A nanobody against a cupin type-2 domain-containing protein

The surface this nanobody covered was a patch of strands and loops, rich in nonpolar side chains, on a cupin type-2 domain-containing protein from Alphaproteobacteria.

The target sequence: MHVTRFADAKPYDARRHHAMVGLQLQGGAESATEAFTCGLSHFLPGGGAEMSASAAEKLYIVVSGEVTVLTEAGTVTLGPLDSCHLAPGEARAIENRSNAVASMLVVLSKTRG

The starting nanobody: EVQLVESGGRLVRTGGSLRLSCAASGSTEKPYIMGWFRQAPGKEREVVALIWSEGGRTWHADFVKGRFTISRDNAKNTVYLQMNSLKPEDTAVYYCAAFYLNINKLYWGQGTQVTVSS

Computed backbone of the complex, before any changes:
Amino acid sequence: MHVTRFADAKPYDARRHHAMVGLQLQGGAESATEAFTCGLSHFLPGGGAEMSASAAEKLYIVVSGEVTVLTEAGTVTLGPLDSCHLAPGEARAIENRSNAVASMLVVLSKTRG
Amino acid sequence: EVQLVESGGRLVRTGGSLRLSCAASGSTEKPYIMGWFRQAPGKEREVVALIWSEGGRTWHADFVKGRFTISRDNAKNTVYLQMNSLKPEDTAVYYCAAFYLNINKLYWGQGTQVTVSS
């Protein structure tokens, strides 16, 4: 069992993101997870991620505020406790269109150990 | 409580330059990110530029890239926006913002008016 206290979570930046702060909760340098990583993303107003795809399967779970997710299948705005699934290779963009910080858990699959 | 005080907004001619400043006070913690947003009448507030407390890292929106430069004074919790080659479409109220990561809180200043005339 590995515990990450929220107060000790390390900030990181993600490529193709702007006005965003990520906190590493599990995986990466924090813990030796096998199947997935988990981060918490804080999106400042107007912050987001560029339209892009990755090999990772993704889950987004909004903790507070609003997050708009854009895919070829459509656009959705998620509020607190709303979630969405993105398939491996599915392209998406993220936008915080509000004037408040939006916070979202990001669970990513790992493709290799 | 955290307070942000902007200054420097005024009327300038197209092609002119202006420097905005913003000082953060009221906390012993440093803001993790400071930055500038703007809001023109009838439009949504938009992010202009951000600066991180560590490493001198900055980010600028594409619509100001090459014209505006964000900077900070490390000793004073003060952020600056150097605005060059100003255009009428830069006319807006400019807001300072500070994000405190430890409490997940974004603070706003009262705004300073920038007006760019033809």
């Amino acid at each position: 069992m590995h515990v990450t206290r929220f107060a000790d979570a390390k900030p990181y930046d993600a490529r193709r993101h702007h006005a965003m702060v990520g906190l590493q909760l599990q995986g990466g340098a924090e813990s030796a997870t096998e199947a997935f990583t988990c981060g918490l993303s804080h999106f400042l107003p107007g912050g987001g991620a560029e339209m892009s795809a990755s090999a990772a399967e993704k889950l987004y779970i909004v903790v507070s505020g609003e997050v708009t997710v854009l895919t070829e299948a459509g656009t959705v705005t998620l509020g607190p406790l709303d979630s969405c699934h993105l398939a491996p290779g599915e392209a998406r963009a993220i936008e915080n269109r509000s004037n408040a910080v939006a916070s979202m858990l990001v669970v990513l699959s790992k493709t290799r150990g | 409580e955290v307070q942000l005080v902007e200054s420097g907004g005024r009327l300038v001619r197209t092609g002119g330059s202006l420097r905005l400043s913003c000082a953060a006070s009221g906390s012993t913690e440093k803001p993790y990110i400071m930055g500038w947003f703007r809001q023109a009448p009838g439009k949504e507030r938009e992010v202009v530029a951000l600066i991180w407390s560590e490493g001198g890292r900055t980010w600028h929106a594409d619509f100001v890239k090459g014209r505006f430069t964000i900077s900070r004074d490390n000793a004073k919790n003060t952020v600056y926006l150097q605005m060059n080659s100003l255009k009428p479409e830069d006319t807006a109220v400019y807001y300072c913002a500070a994000f405190y990561l430890n409490i997940n809180k974004l603070y706003w200043g009262q705004g300073t008016q920038v007006t760019v005339s033809s």

Every structure, and the effect of every replacement, was inferred from computer prediction rather than measured. Numbering ran sequentially along each chain, without an antibody scheme.

Initially, the binder's CDR1 lay against target P11, V21 and L44, its CDR2 met target D13, H18 and A19, and its CDR3 spread over target V21, L23, H42, L44, P45, V101 and S103. Each step was made on, and compared with, the best design so far, called the template.

1. The predicted change in binding for F99M was a large decrease. In CDR3, F99 had rested on target H42, L44 and V101. Methionine kept H42 but traded the other two for target V21, and the binder shifted. The broad, rigid ring probably seated the loop in a way a flexible chain could not.

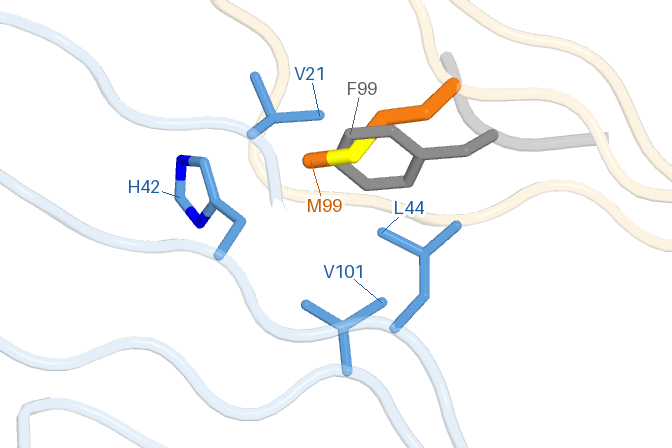
F99M beside target V21, H42, L44 and V101, with the old side chain gray, the new one orange and target residues blue. Each close-up shows one of several predicted models, with close polar atoms joined by dashes; the discussion ignores those that don't recur across predictions.

2. N104Y, also in CDR3, seemed to leave predicted affinity far lower. Asparagine had hydrogen-bonded to target H42 and S103, whereas tyrosine leaned on target F6, L23 and H42 and made neither bond. The ring may simply have been too bulky for this spot.

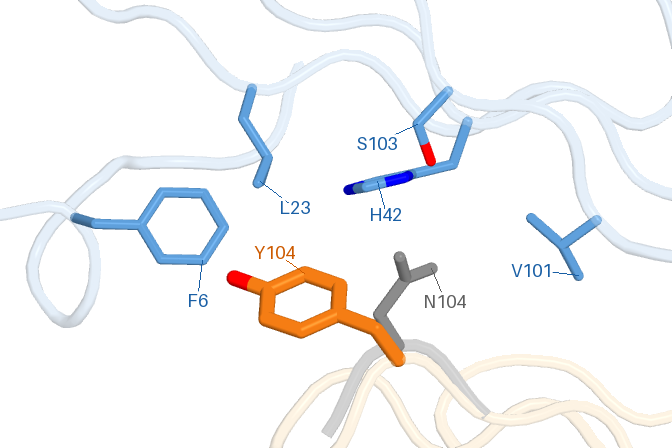
N104Y with target F6, L23, H42 and S103.

3. Given F99S, L101Y and N104Y together, the binder was expected to bind far worse. The original CDR3 residues had covered much of the site, with binder L101 on target V21 and L23. The variant could not be placed reliably, so its contacts offered no explanation.

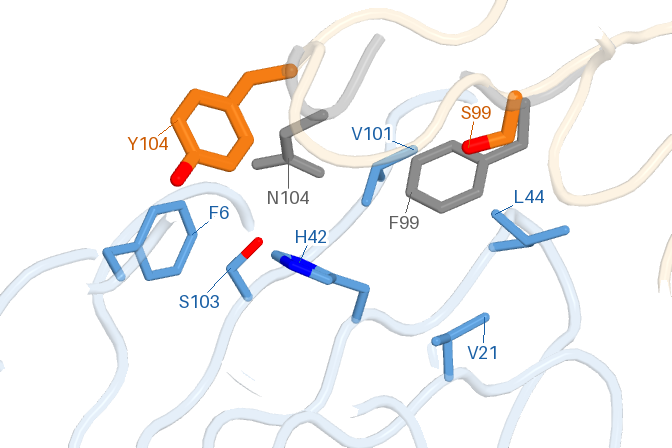
N104Y and F99S, laid onto the template's pose, near target F6, H42, L44 and S103.

4. The single mutant F99S was predicted to bind far less avidly than the template. Again no dependable pose emerged. Small, polar serine presumably could not replace a ring spanning target H42, L44 and V101, and this replacement sufficed for a large loss without its earlier companions.

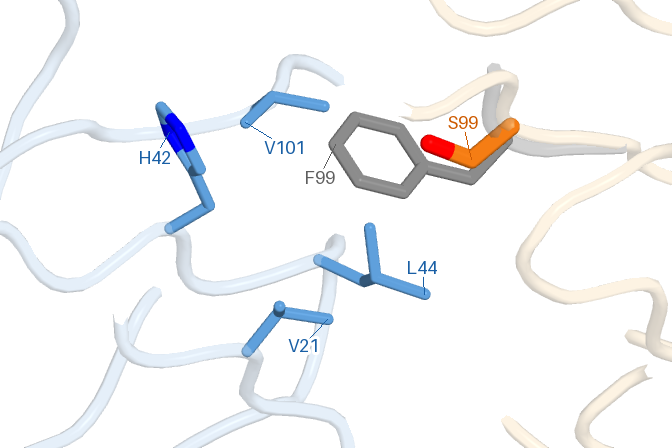
F99S, laid onto the template's pose, with target V21, H42, L44 and V101.

5. In the presence of N102Y, modelled binding appeared enhanced, and the variant became the template. This CDR3 asparagine had made no lasting contact. Tyrosine reached the helical target residues F6 and A7 and hydrogen-bonded to the backbone of target A9. A ring tipped with a hydroxyl could offer both packing and bonding, apparently outweighing the loss of binder N104's bond to target S103.

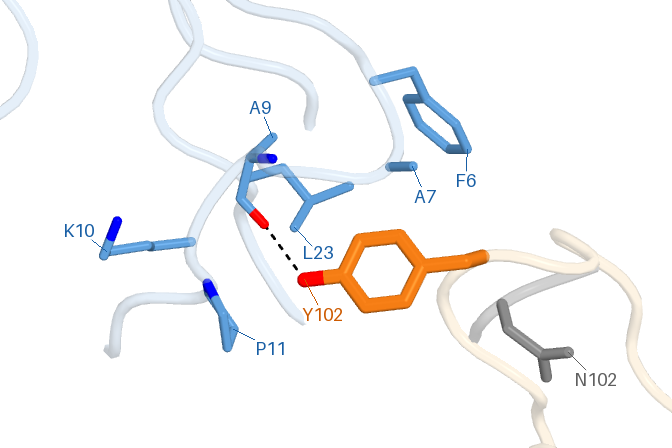
N102Y with target F6, A7, A9 and L23.

6. For the Y102L variant, computed affinity fell sharply relative to the new template. Leucine only grazed target F6, giving up the contact with target A7 and the bond to target A9, while binder L101 lost target V21. Hydrophobic character alone seemed insufficient here.

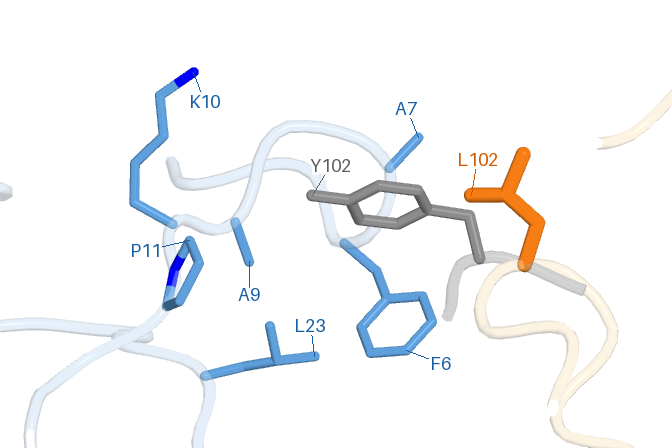
Y102L with target F6, A7, A9 and L23.

7. The predicted change in binding for Y102S was a decrease. Serine found no steady partner, so its hydroxyl probably lacked the reach that tyrosine's ring had provided. Binder N104 regained its bond to target S103, which may partly explain why the loss was milder than with leucine. Y102 stayed.

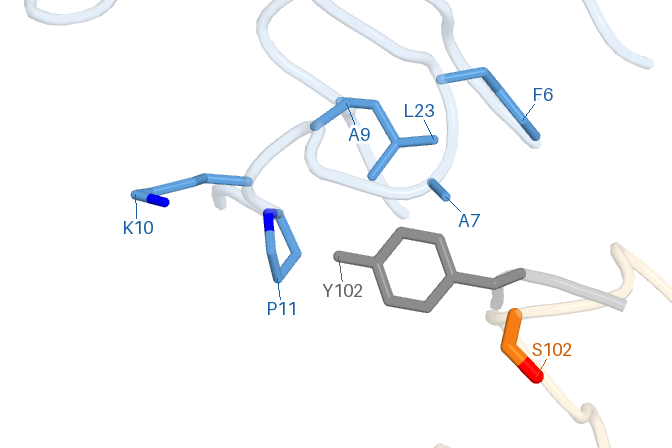
Y102S with target F6, A7, A9 and L23.

8. Together, W52Y and E54L in CDR2 and K105R in CDR3 seemed to leave predicted affinity higher, and all three entered the template. Tryptophan had merely brushed target M20, whereas tyrosine hydrogen-bonded to the backbone of target A19 and M20. Binder positions 54 and 105 had no stable contact before or after. The new bonds were a plausible cause, but no replacement was tested alone.

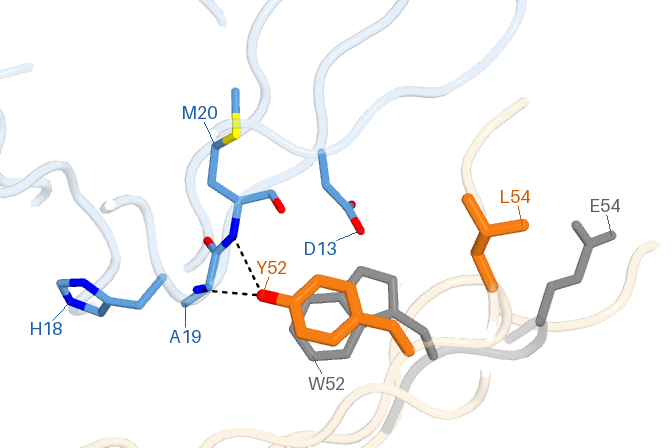
W52Y and E54L with target D13, H18, A19 and M20.

9. Given I33L, Y102W and L106K, the binder was expected to bind much worse, and its placement became uncertain. Binder I33 in CDR1 and L106 in CDR3 had shared target L44, with L106 also covering target P45 and V101. A charge on that nonpolar patch, or the loss of tyrosine's hydroxyl, could have been costly, though the effects could not be separated.

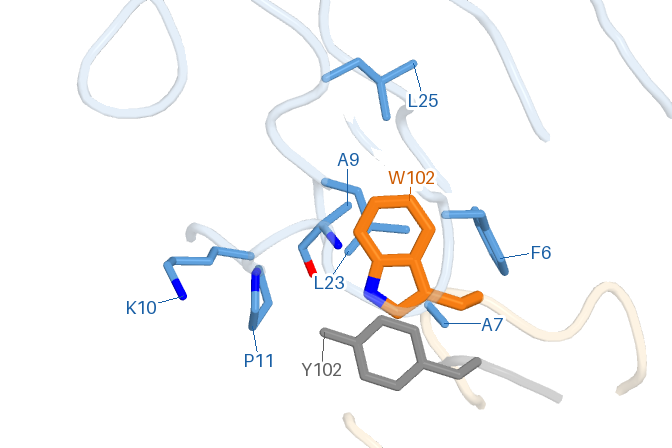
Y102W, laid onto the template's pose, with target F6, A7, A9 and L23.

10. The L101V mutant was predicted to bind about as avidly as the template, which was retained. The shorter CDR3 side chain kept target V21 and L23 but lost target P11, while binder N104 recovered its bonds to target H42 and S103. Either aliphatic residue seemed adequate for this nonpolar strand.

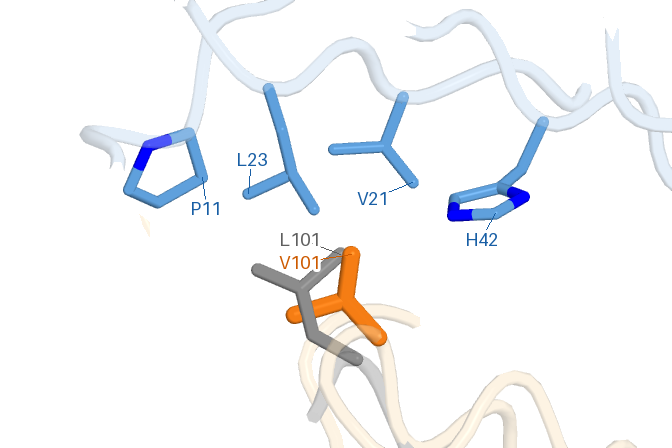
Binder replacement L101V with target P11, V21, L23 and H42.

11. In the presence of N104S, modelled binding appeared essentially unaffected, and asparagine stayed. In this template it had simply rested against target F6, and serine made only glancing contact with target F6 and H42. Alongside step 2, this suggested that modest size mattered more here than particular hydrogen bonds.

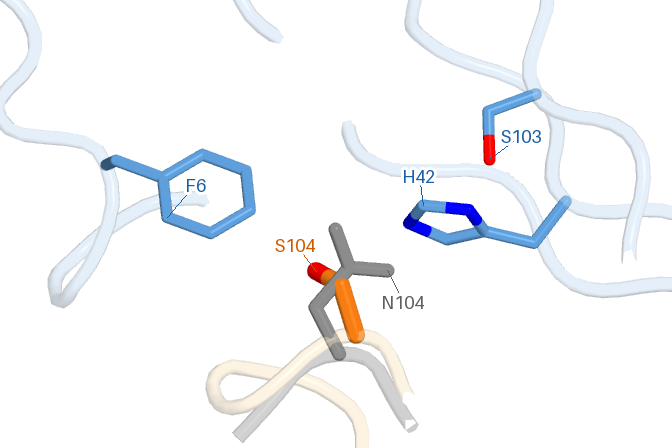
N104S with target F6, H42 and S103.

12. For the variant combining Y32W, F99M and Y102I, computed affinity fell steeply. In CDR1, tryptophan kept target P11 but lost target V21. Methionine also lost V21, and isoleucine retained only target A7, without the backbone bond. The result agreed with earlier losses at binder positions 99 and 102, but left the effect of Y32W unknown.

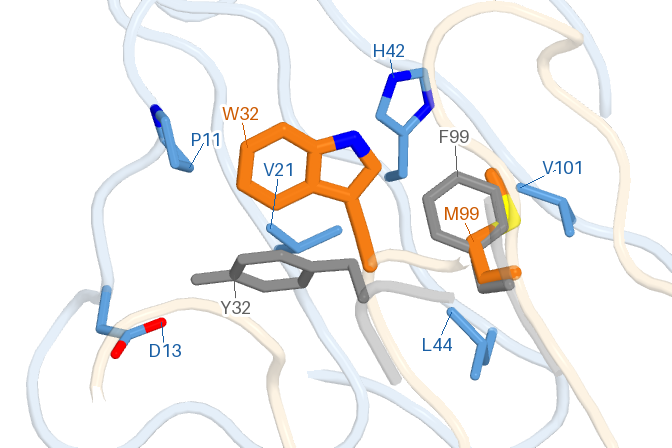
F99M and Y32W with target P11, V21, H42 and L44.

13. The predicted change in binding for L101F was a large decrease. Phenylalanine kept leucine's partners, target P11, V21 and L23, and added target H42, while binder N104 lost target F6. The contacts did not readily explain the drop. Since valine had been tolerated, crowding by the larger ring was one possibility.

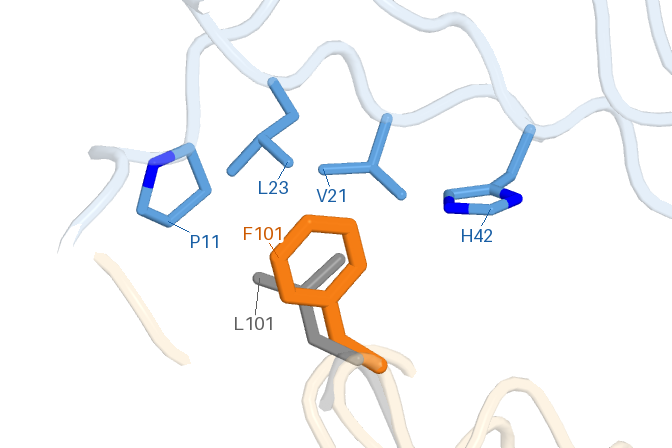
L101F with target P11, V21, L23 and H42.

14. Y32D seemed to leave predicted affinity higher, and it was carried forward. The CDR1 tyrosine had lain on target P11 and V21, yet aspartate made no persistent contact. Instead, binder L54 settled onto target P11 and Y12, and binder Y52 onto target D13, although Y52's bond to target M20 and CDR3's contacts with target F6 disappeared. Removing the ring may have let CDR2 fit more closely.

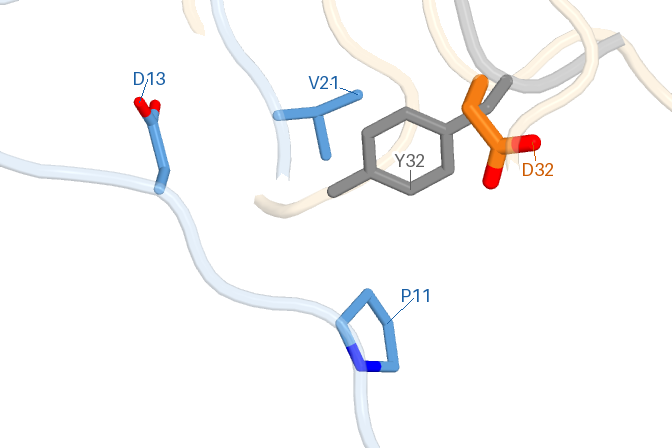
Y32D with target P11, D13 and V21.

15. Given I33M, L54R and L106Y, the binder was expected to bind far worse. Binder L54 had covered target P11, Y12 and D13, while binder I33 and L106 both met target L44. Added charge or altered shape might have disrupted that packing, but without a trustworthy pose the cause remained open.

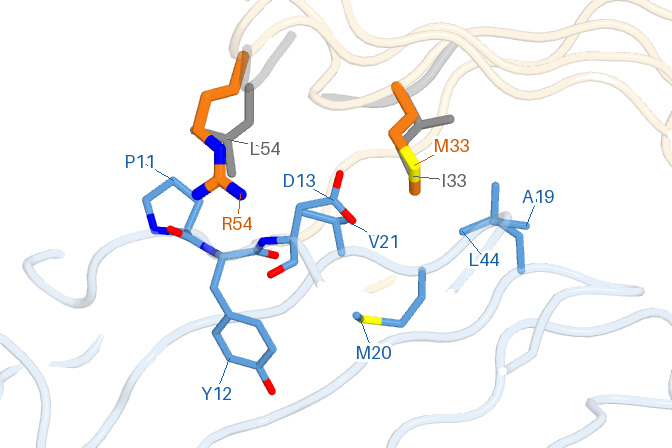
L54R and I33M, laid onto the template's pose, with target P11, Y12, D13, V21 and L44.

16. The R57P mutant was predicted to bind far less avidly than the template. This CDR2 arginine had formed a salt bridge with target D13 and a hydrogen bond to the backbone of target H17. Proline made neither, and binder Y52 and L54 also came away from D13. Both the missing charge and proline's constraint on the backbone could have contributed.

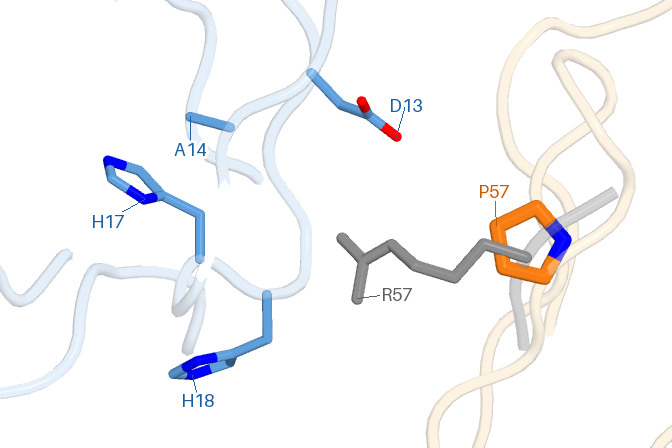
R57P with target D13, A14, H17 and H18.

17. For the variant with Y52W, R57S and F99Y, computed affinity fell a long way. Tryptophan lost the bond to target A19, serine lost arginine's links to target D13 and H17, and binder L54 lost its packing. Tyrosine at binder position 99 kept all of phenylalanine's partners. That pattern pointed toward CDR2, although a cost from the added hydroxyl at 99 could not be excluded.

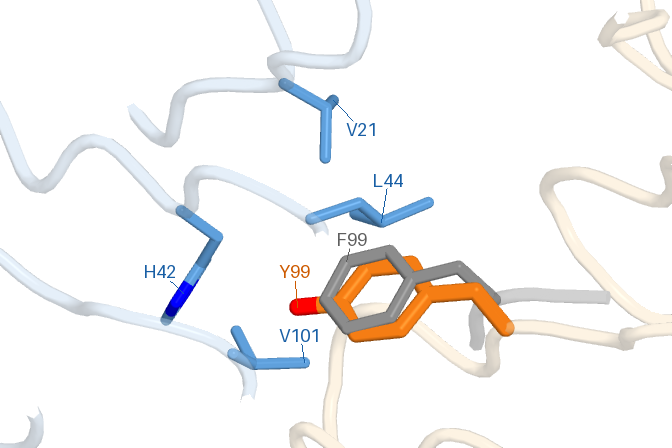
F99Y with target V21, H42, L44 and V101.

The best design overall came from step 14 and carried Y32D, W52Y, E54L, N102Y and K105R. It was predicted to bind far better than the starting nanobody, with a confidently modelled interface.

Its sequence: EVQLVESGGRLVRTGGSLRLSCAASGSTEKPDIMGWFRQAPGKEREVVALIYSLGGRTWHADFVKGRFTISRDNAKNTVYLQMNSLKPEDTAVYYCAAFYLYINRLYWGQGTQVTVSS

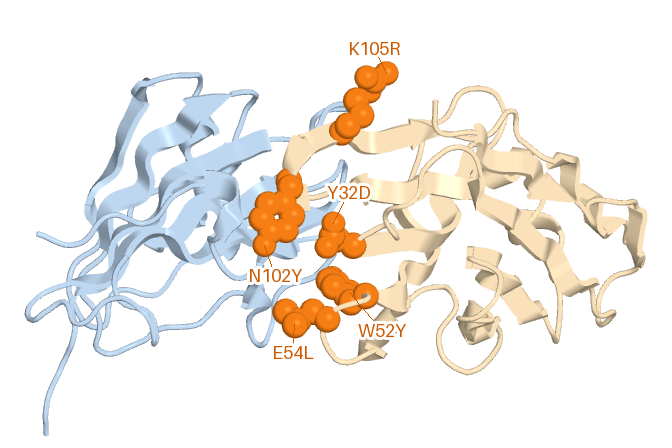
The final complex, with the target pale blue, the binder pale orange and side chains that differ from the start as orange spheres.

What, then, did this target want from a binder? In CDR3, the predictions favored phenylalanine at 99 across target V21, H42, L44 and V101, and leucine or valine at 101 against target V21 and L23. They favored tyrosine at 102, able to reach target A7 and the backbone of target A9, and a small residue such as asparagine or serine at 104. Binder I33 and L106 completed the nonpolar cover around target L44, though neither was varied alone.

In CDR2, the favored arrangement paired arginine at 57 with target D13. Tyrosine at 52 bonded to the backbone of target A19, and leucine at 54 lay along target P11 to D13, although those two were tested only in combinations. At binder position 32, aspartate was preferred to tyrosine despite making no steady contact.

The predictions argued against methionine or serine at binder position 99, aromatic rings at 101 and 104, shorter side chains at 102, and proline at 57. An extra contact was no guarantee of a gain, and each side chain's size and chemistry seemed to need matching to its own part of the surface.